The target was a bacterial DUF937 domain-containing protein.

Target sequence: MQQYTGAAAAPAQSNVQDDFDQVAQSAPPSELADGLAAAFRSDKTPDFGQMAAQLFSNSSGQERAGILNTLINVAGPMILSQVLSRRTGPNAGGGLSSLIDMLTSGQQTRITPEQAEQIPAEAVQEIAAQAEKKDPSVIDQVSNFYAEHPTLVKTLGAAALSIALSKIAQRQQGS

Starting minibinder sequence: DESRKERLRRLLREFEKLAEKYKELFEKLFEEIDEDDEEEYEEIERAFAWFLFIFEIIYEILRSLLQQ

Backbone model:
């Protein structure tokens, strides 16, 4: 009889998802943005750069471009060019090499979704940190952008909880 | 108004209780995970970081609403 182990794991995961949905449904977008900004600034969570990179990694190409363009609007497209040059070095692919050249020359100042898909998360982490250093209000700008896309937060949270519950259930069965 | 605040307080307590339970689950996972499986370790570490971030967002929203 293994029903109790499975039932206990399932209700816990369902309750967390329901709680996320309830908060999102009850909070106006401005409250969601303010909560996001507070979390980015909290000393209880990882740095803004790290969390912005995680948002980027879990985003569509369209959303990646949106986040990245928000960051470079503050930090400047030259910072992106410099970061990409350092991190990709001689192994840069043709598309990324061309982007670096156009950013450096000033011929391009905005990133397309296709270009954003080629940019590594580690570059985003560095650019976000530099943008924050230059103008801390970039946190509010990213938070406002993300408030229009709450599905990413819900999806990542559900995935994290599923992993934890699956591992716990696996170990209880192995006992 | 007082009924709404009581519902928010209850929700905050449930979130705090749930957060502590999942924090304990993540801590157990880190203790039991095979460190030689770097891919799995990094995946759970990222999930934990994201969980802390999501919890803090919800916590800040609920506290703000309760203080109004």
């Amino acid at each position: 009889m293994q029903q109790y182990t499975g039932a206990a794991a399932a209700p816990a995961q369902s309750n967390v998802q329901d709680d996320f949905d309830q908060v999102a449904q009850s909070a106006p977008p401005s409250e969601l943005a303010d909560g996001l900004a507070a979390a980015f600034r909290s000393d209880k969570t990882p740095d803004f750069g790290q969390m912005a990179a995680q948002l980027f990694s879990n985003s569509s190409g369209q959303e990646r471009a949106g986040i990245l363009n928000t960051l470079i609007n503050v930090a400047g497209p030259m910072i992106l060019s410099q970061v990409l040059s350092r991190r990709t070095g001689p192994n840069a692919g043709g598309g990324l090499s061309s982007l670096i050249d156009m950013l450096t020359s000033g011929q391009q100042t905005r990133i397309t979704p296709e270009q954003a898909e080629q940019i590594p998360a580690e570059a985003v982490q560095e650019i976000a940190a530099q943008a924050e250093k230059k103008d801390p209000s970039v946190i509010d700008q990213v938070s406002n952008f993300y408030a229009e896309h709450p599905t990413l937060v819900k999806t990542l949270g559900a995935a994290a909880l599923s992993i934890a519950l699956s591992k716990i259930a696996q170990r209880q069965q192995g006992s | 108004d007082e009924s709404r605040k009581e519902r928010l307080r209850r929700l905050l307590r449930e979130f705090e209780k749930l957060a502590e339970k999942y924090k304990e689950l993540f801590e157990k996972l880190f203790e039991e995970i095979d460190e030689d499986d770097e891919e799995e370790y990094e995946e759970i570490e990222r999930a934990f970081a994201w969980f802390l971030f999501i919890f803090e967002i919800i916590y800040e929203i609920l506290r703000s609403l309760l203080q109004q």

All structures were modelled, and each verdict on stronger, weaker or unchanged binding came from computation rather than measurement.

## Variant 1: L52K

Leu52, on the binder's second helix, only grazed the target's loop residues Lys44 and Thr45. Replacing it with lysine was predicted to weaken binding.

Lys52 stayed just as loosely engaged, while binder Phe53 lost its contact with target Leu36. A positive charge near the target's Lys44 may have been unfavorable, and new polar contacts elsewhere did not compensate. The starting sequence remained the working design.

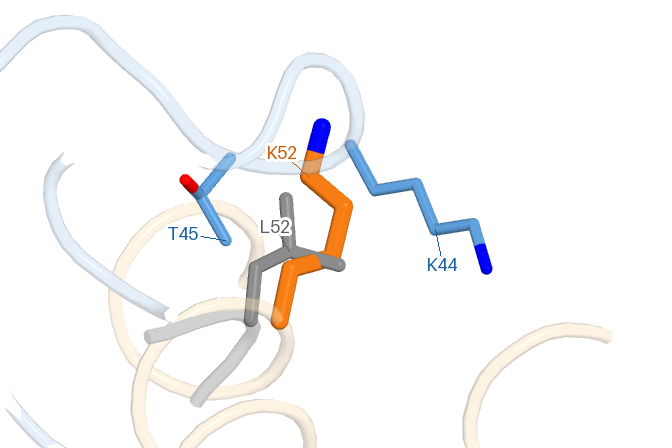
L52K beside target Lys44 and Thr45, with the old side chain in gray, the new one in orange and target residues in blue. The close-ups each come from a single predicted structure, whose polar contacts are dashed; the text counts only contacts that most of the models share.

## Variant 2: R7Q, A49V

Binder Arg7, on the first helix, lay just within reach of target Gln22, and Ala49, on the second, brushed target Pro46, Gln50, Met51 and Gln54. The variant scored below the working design and was dropped.

Gln7 remained peripheral, while Val49 packed against target Pro46 and Met51. Binder Phe53 gained target Leu55 but lost Leu36. These contacts did not clearly explain the decline.

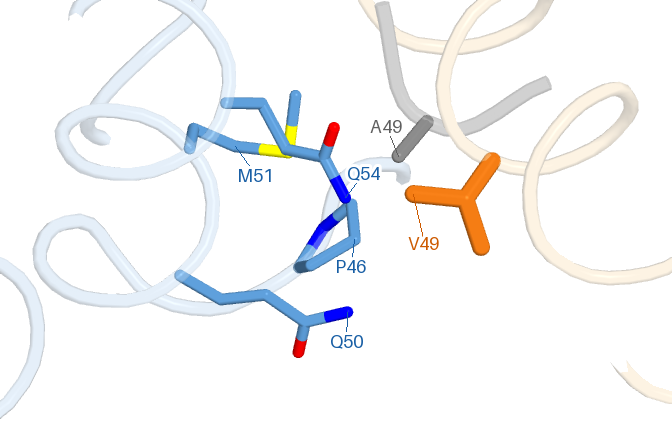
A49V with target Pro46, Gln50, Met51 and Gln54.

## Variant 3: E43F, I61A

Toward opposite ends of the second helix, binder Glu43 rested against target Ile163 and Ile61 against target Leu32. With both replaced, the design fell far behind in the prediction and was discarded.

No reliable binding arrangement emerged, so there were no new contacts to inspect. Alanine may have left a gap over Leu32, or phenylalanine may have fitted poorly in the glutamate's place.

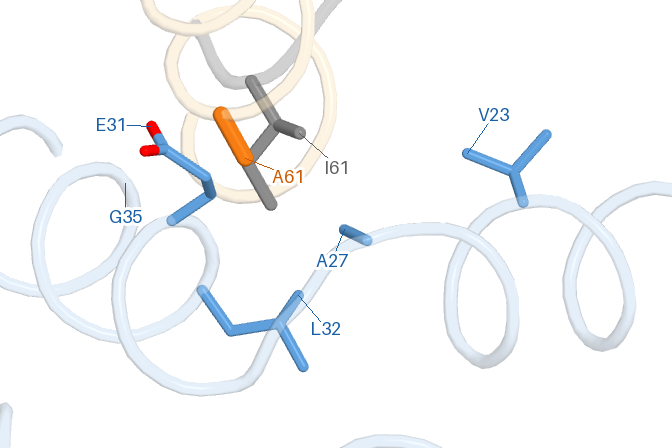
I61A with target Val23, Ala27, Glu31, Leu32 and Gly35.

## Variant 4: K21Q, W50A, I57V, S64I

Binder Lys21 had no consistent partner, whereas Trp50 lay across target Met51, Gln54, Leu55 and Leu156. Ile57 touched target Leu36 and Ala39, and Ser64 hydrogen-bonded to target Glu31. Together, the substitutions were predicted to strengthen binding, and all four entered the working design.

Gln21 reached target Pro11, Ala50 kept only Leu156, Val57 retained both partners, and Ile64 packed against Glu31 and Asp34. The first helix also engaged more, with binder Arg4 hydrogen-bonding to the backbone of target Ser26. Removing the bulky tryptophan may have let the helices settle closer, although no substitution could be credited individually.

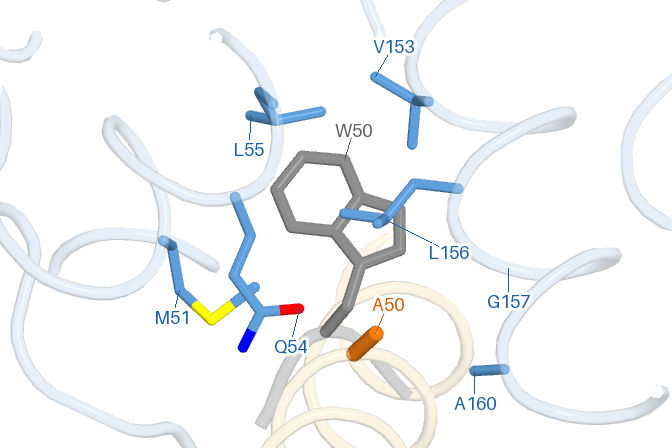
W50A among target Met51, Gln54, Leu55, Val153, Leu156, Gly157 and Ala160.

## Variant 5: L29Y, A47D

Binder Leu29 nestled against target Ala164, Lys167, Ile168 and Arg171, and Ala47 faced Ala160 and Ile163 on the same target helix. The modelled interaction got much weaker, so neither substitution was kept.

The binder shifted, leaving Tyr29 in marginal contact with Arg171 and Asp47 skimming Ile163 and Lys167. A larger ring and a charged group probably suited this close, largely nonpolar packing poorly. Burying aspartate is costly because it must shed its surrounding water.

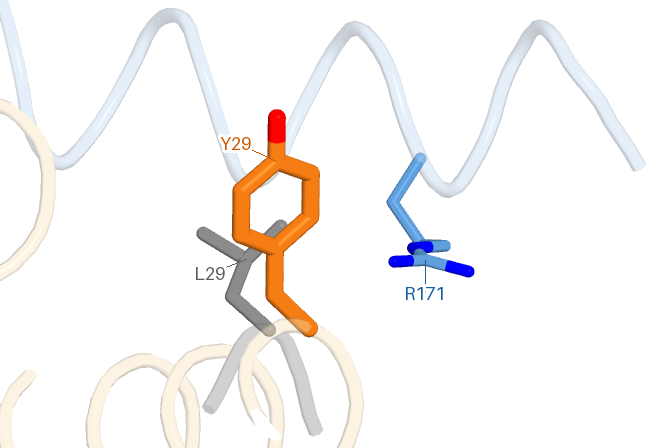
L29Y near target Arg171, with the old binder overlaid on the new pose.

## Variant 6: L11M, E40M, R46Y, L65F

In the binder, Leu11 touched target Asp19 and Gln22, and Glu40 formed salt bridges with target Lys167 and Arg171. Arg46 contacted target Gln54, and Leu65 lay on target Ser26 and Ala27. This combination scored far below the working design and was set aside.

Met11 made only glancing contact, and Met40 had no stable partner. Tyr46 added a hydrogen bond to target Asn58, and Phe65 extended to target Glu31. Those additions plausibly counted for less than the lost salt bridges and looser first-helix packing.

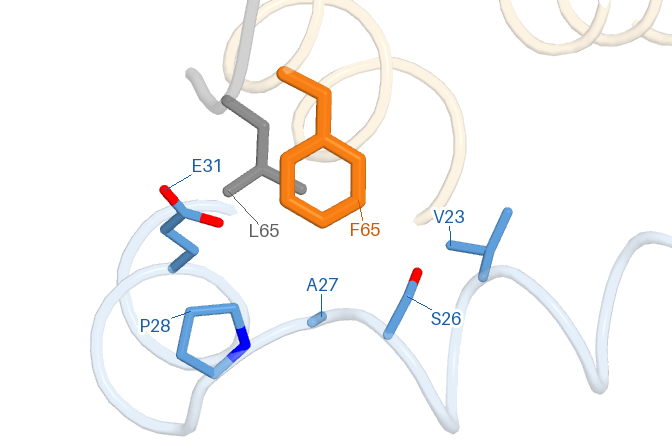
L65F with target Val23, Ser26, Ala27, Pro28 and Glu31.

## Variant 7: I61T

Binder Ile61 sat against target Val23, Leu32 and Gly35. Threonine here was predicted to be helpful and was carried forward.

Thr61 kept Val23 and Leu32 but no longer packed against Gly35. Elsewhere, binder Tyr22, Leu25 and Phe53 gained contacts with target Val16, Leu165 and Leu36, respectively. Threonine is branched like isoleucine but smaller, so it may have preserved local packing while letting the rest of the binder seat better.

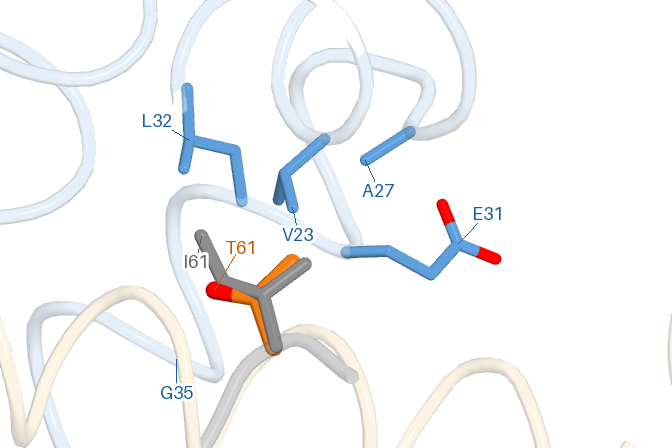
I61T with target Val23, Ala27, Glu31, Leu32 and Gly35.

## Variant 8: E14W, E43Q, F53W, I54L

Binder Glu14 lay near the like-charged target Asp19, while Glu43 formed a salt bridge with target Lys167. Phe53 occupied a hydrophobic pocket of target Leu36, Ala39, Phe40, Met51 and Leu55, and Ile54 touched target Phe20, Val153 and Gly157. The substitutions were predicted to be very harmful and were not retained.

Trp53 reached further, to target Thr45, Val153 and Leu156, but Leu54 loosened, Trp14 hardly met the target, and Gln43 lacked the salt bridge. The larger ring may have propped the surfaces apart, though the other changes could also have been responsible.

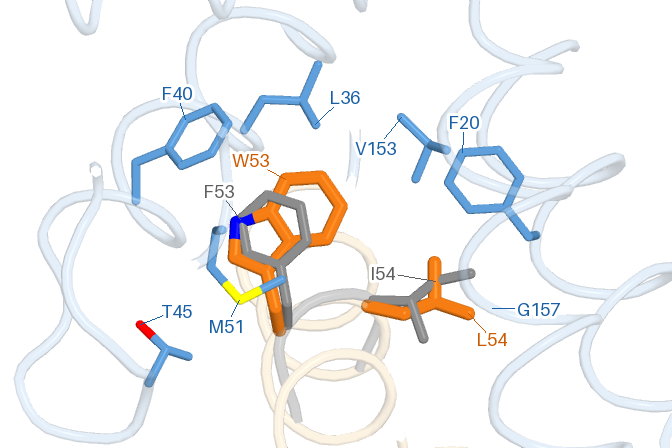
F53W and I54L with target Phe20, Leu36, Phe40, Thr45, Met51, Val153 and Gly157.

## Variant 9: F15Y, F53L

Binder Phe15 lightly touched target Val16 and Asp19, and Phe53 filled the pocket between target Leu36 and Met51. The pair came out far behind in the prediction, leaving the working design unchanged.

Tyr15 made hydrogen bonds to the target backbone at Val16 and Phe20. Leu53 kept target Phe40, Met51 and Leu55 but lost Leu36 and Ala39. An underfilled pocket was a likely cause, although an effect of the tyrosine could not be excluded.

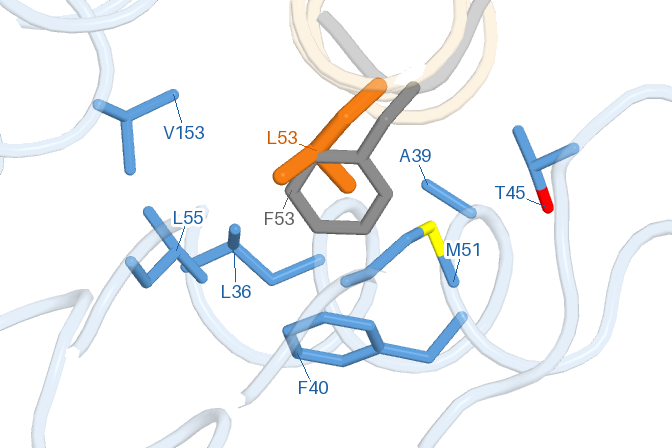
F53L among target Leu36, Ala39, Phe40, Thr45, Met51, Leu55 and Val153.

## Variant 10: T61N, I64H

Near the binder's C-terminus, Thr61 contacted target Val23 and Leu32, and Ile64 lay along target Glu31 and Asp34. Predicted binding weakened sharply, and both earlier residues stayed.

Asn61 kept the same neighbors, but His64 lost Asp34, and binder Gln68 no longer packed against Glu31. Asparagine's amide, more polar than threonine's side chain and lacking its methyl group, may have been a poor match for valine and leucine.

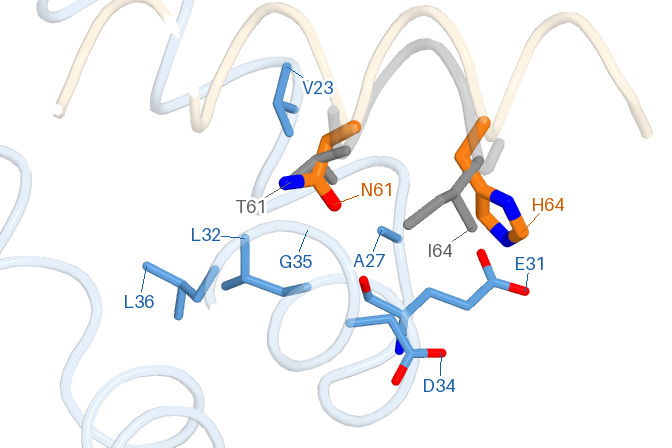
T61N and I64H with target Val23, Ala27, Glu31, Leu32, Asp34, Gly35 and Leu36.

## Variant 11: I58K, L65D

Binder Ile58 packed against target Phe20, and Leu65 against target Ser26, Ala27 and Glu31. Introducing charges at both sites put the variant far below the working design, and it was rejected.

Lys58 still touched Phe20 and hydrogen-bonded to the backbone of target Val16, but its charge now lay by a nonpolar patch. Asp65 lost Ser26 and Ala27 and sat close to the negative Glu31. Poor solvation and charge repulsion could both have contributed.

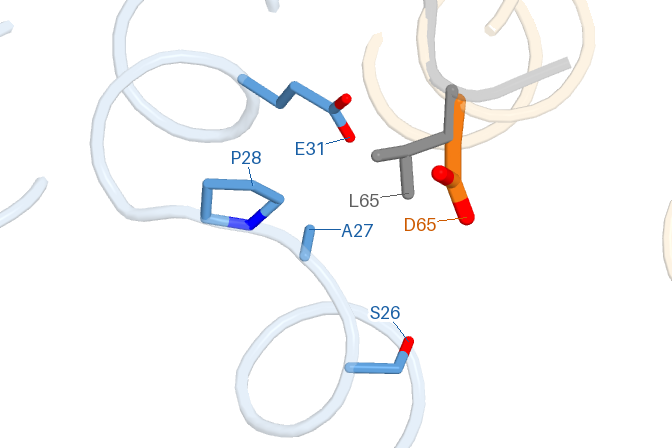
L65D with target Ser26, Ala27, Pro28 and Glu31.

## Variant 12: L11T, Y22N

On the first helix, binder Leu11 met target Asp19 and Gln22. Tyr22 spanned target Ala12, Val16 and Leu161 and hydrogen-bonded to the backbone of target Gln13. The modelled interaction got weaker, so the working design stood.

Thr11 gained a hydrogen bond to Gln22 but gave up Asp19, and Asn22 retained only Leu161. Asparagine was probably too short to bridge separate parts of the target as tyrosine had.

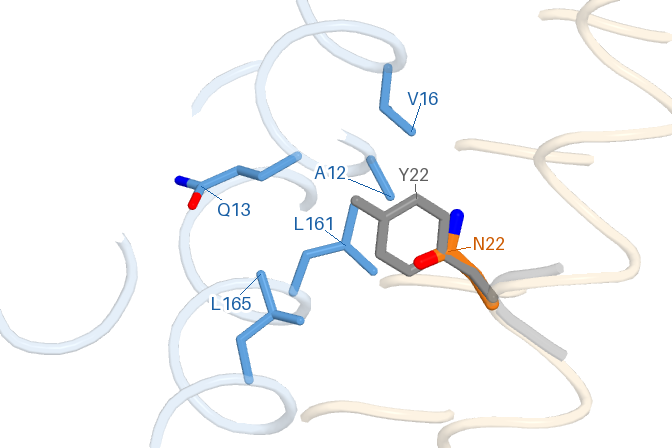
Y22N with target Ala12, Gln13, Val16, Leu161 and Leu165.

## Variant 13: L8F, L18F, E43Y, R46Y

Binder Leu8 grazed target Ser26, and Leu18 packed against target Asn15 and Val16. Glu43 contacted target Ile163 and Lys167, while Arg46 met target Gln54. Placing aromatic residues at all four positions was predicted to weaken binding greatly, and none was adopted.

Phe8 pressed more firmly on Ser26, but Phe18 lost Val16, Tyr43 lost the salt bridge, and position 46 lost its backbone hydrogen bond. The rigid rings may have hindered close seating, since binder Tyr22, Leu25 and Leu65 also shed contacts.

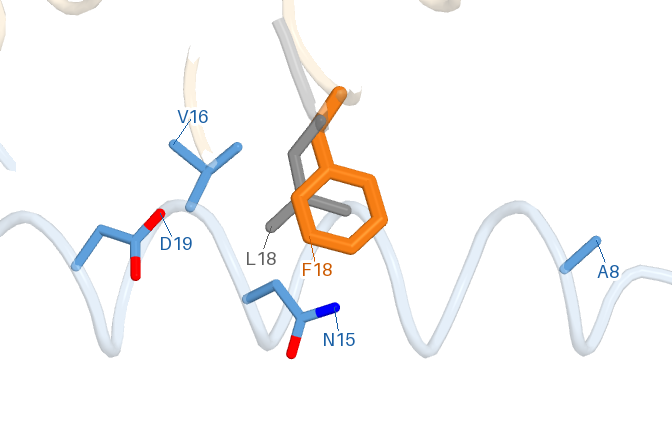
L18F with target Ala8, Asn15, Val16 and Asp19.

## Variant 14: F26Y, E32N, A47E, F53L

Binder Phe26 touched target Ala164, and Glu32 lay at the fringe of target Ile168 and Arg171. Ala47 faced target Ala160 and Ile163, and Phe53 sat in its hydrophobic pocket. The variant scored far below the working design and went no further.

The prediction yielded no trustworthy complex. An acid at position 47 and leucine at 53 had each appeared in an earlier unfavorable variant, making them plausible but unproven causes.

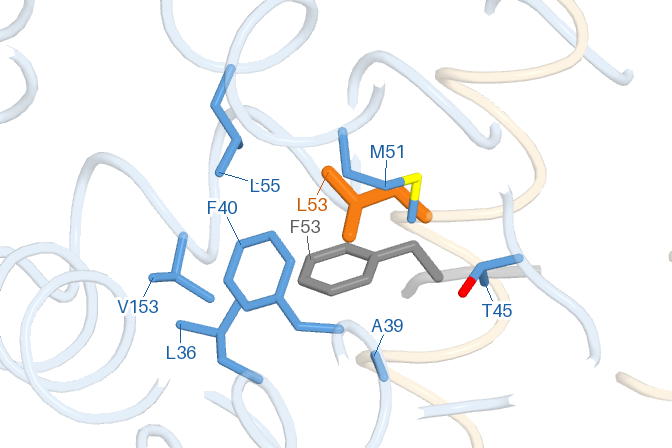
F53L with target Leu36, Ala39, Phe40, Thr45, Met51, Leu55 and Val153.

## Variant 15: L11F, E14M, F53M, E56K

Binder Leu11 and Glu14 both lay near target Asp19, and Phe53 occupied the pocket lined by target Phe40. Glu56 packed against target Ala39, Ser42 and Thr45, hydrogen-bonding to Ser42. These changes were predicted to be strongly harmful and were discarded.

Again, the binder could not be placed with confidence. Methionine lacks phenylalanine's broad, flat surface, and lysine cannot accept a hydrogen bond through its charged tip, so the pocket and its rim may both have suffered.

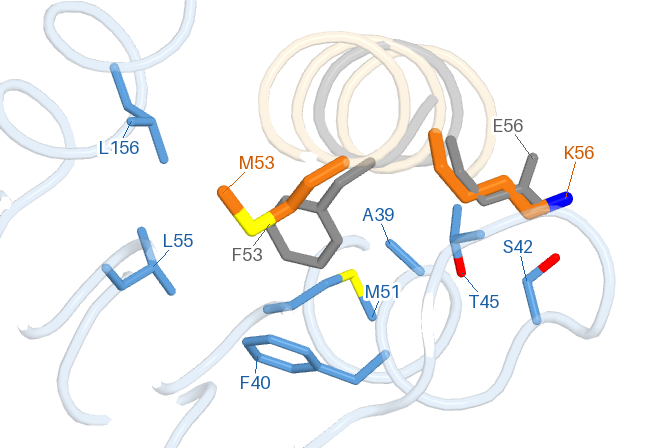
F53M and E56K with target Ala39, Phe40, Ser42, Thr45, Met51, Leu55 and Leu156.

## Variant 16: L25I, F51M

Binder Leu25 contacted target Ala164, Leu165 and Ile168, and Phe51 rested on target Leu161. This variant came out ahead in the prediction and became the working design.

Ile25 kept Ile168 and exchanged its other partners for target Pro11. Binder Met51 still touched Leu161, and Phe53 gained target Val153. Both substitutions preserved hydrophobic character while changing shape, which may have refined the fit; their separate contributions were unknown.

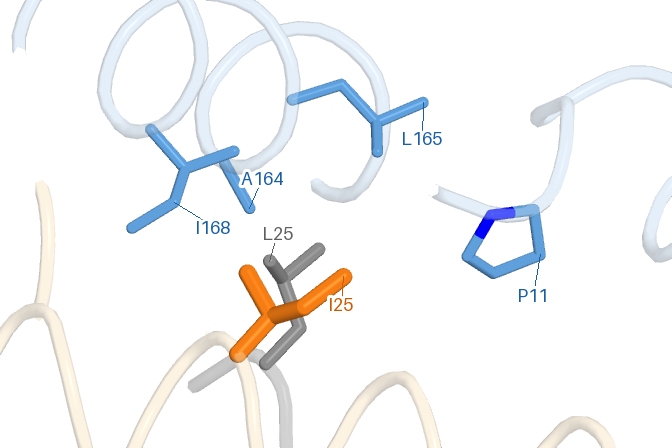
L25I with target Pro11, Ala164, Leu165 and Ile168.

## Variant 17: E14R, F15V

Binder Glu14 now had no lasting target contact, and Phe15 only brushed target Asp19. The substitutions were predicted to be harmless but offered no clear gain, so they were not carried forward.

Arg14 formed a salt bridge with Asp19 and Val15 packed against it, while binder Tyr22 lost target Val16. These effects may have cancelled, and a salt bridge at a water-exposed edge often adds little.

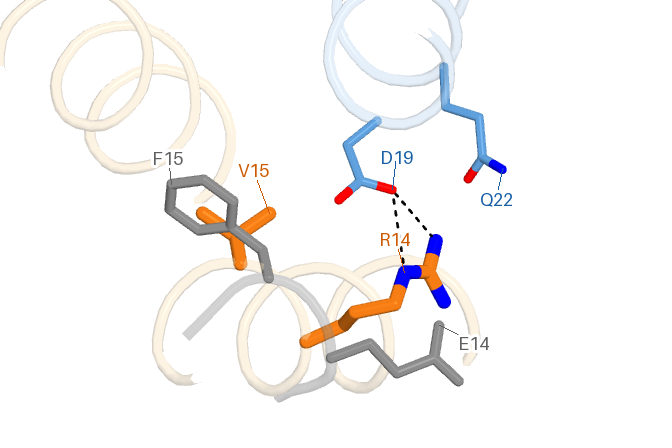
E14R and F15V with target Asp19 and Gln22.

## Variant 18: E24R, I54F

Binder Glu24 had no regular partner, and Ile54 packed against target Phe20 and Gly157. The variant scored about level with the working design, which was retained.

Arg24 likewise stayed out of contact. Phe54 added target Val16, Gln17 and Val153, but binder Phe53 lost Val153. There appeared to be room for a ring, though it may partly have redistributed existing packing.

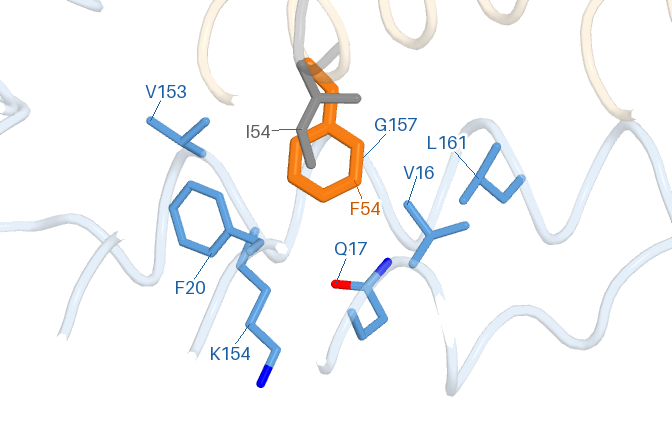
I54F with target Val16, Gln17, Phe20, Val153, Lys154, Gly157 and Leu161.

## The resulting design

The best design overall was variant 16, carrying K21Q, L25I, W50A, F51M, I57V, I61T and S64I. It scored far above the starting design, with a confidently modelled interface.

Final sequence: DESRKERLRRLLREFEKLAEQYKEIFEKLFEEIDEDDEEEYEEIERAFAAMLFIFEVIYETLRILLQQ

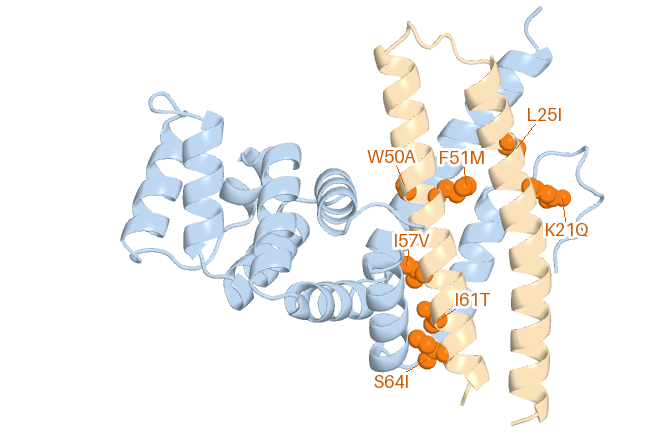
The final complex, with the target in pale blue, the binder in pale orange and side chains that differ from the start as orange spheres.

## What the predictions favored

The predictions favored a closely fitted hydrophobic core along the binder's second helix. Phe53 filled the pocket around target Leu36, Phe40 and Met51, and every variant replacing it fell far behind, though always alongside other changes. Binder positions 54 and 58 suited nonpolar side chains against target Phe20, as did position 51 against Leu161. Compact residues served well at 47, 50, 57 and 61, with Thr61 the only improvement isolated by a single substitution.

On the first helix, the favored design used Tyr22 to span target Val16 and Leu161, and aliphatic residues at 11, 18, 25 and 29. Around the edges, binder Glu32, Glu40 and Glu43 complemented target Lys167 and Arg171, Glu56 hydrogen-bonded to target Ser42, and Ile64 and Leu65 covered the surface around target Glu31.

The predictions argued against charges on the nonpolar face, like charges near target Lys44 or Glu31, and removal of the glutamates paired with Lys167. They also discouraged adding bulk indiscriminately, since extra contacts at one position often came with losses elsewhere.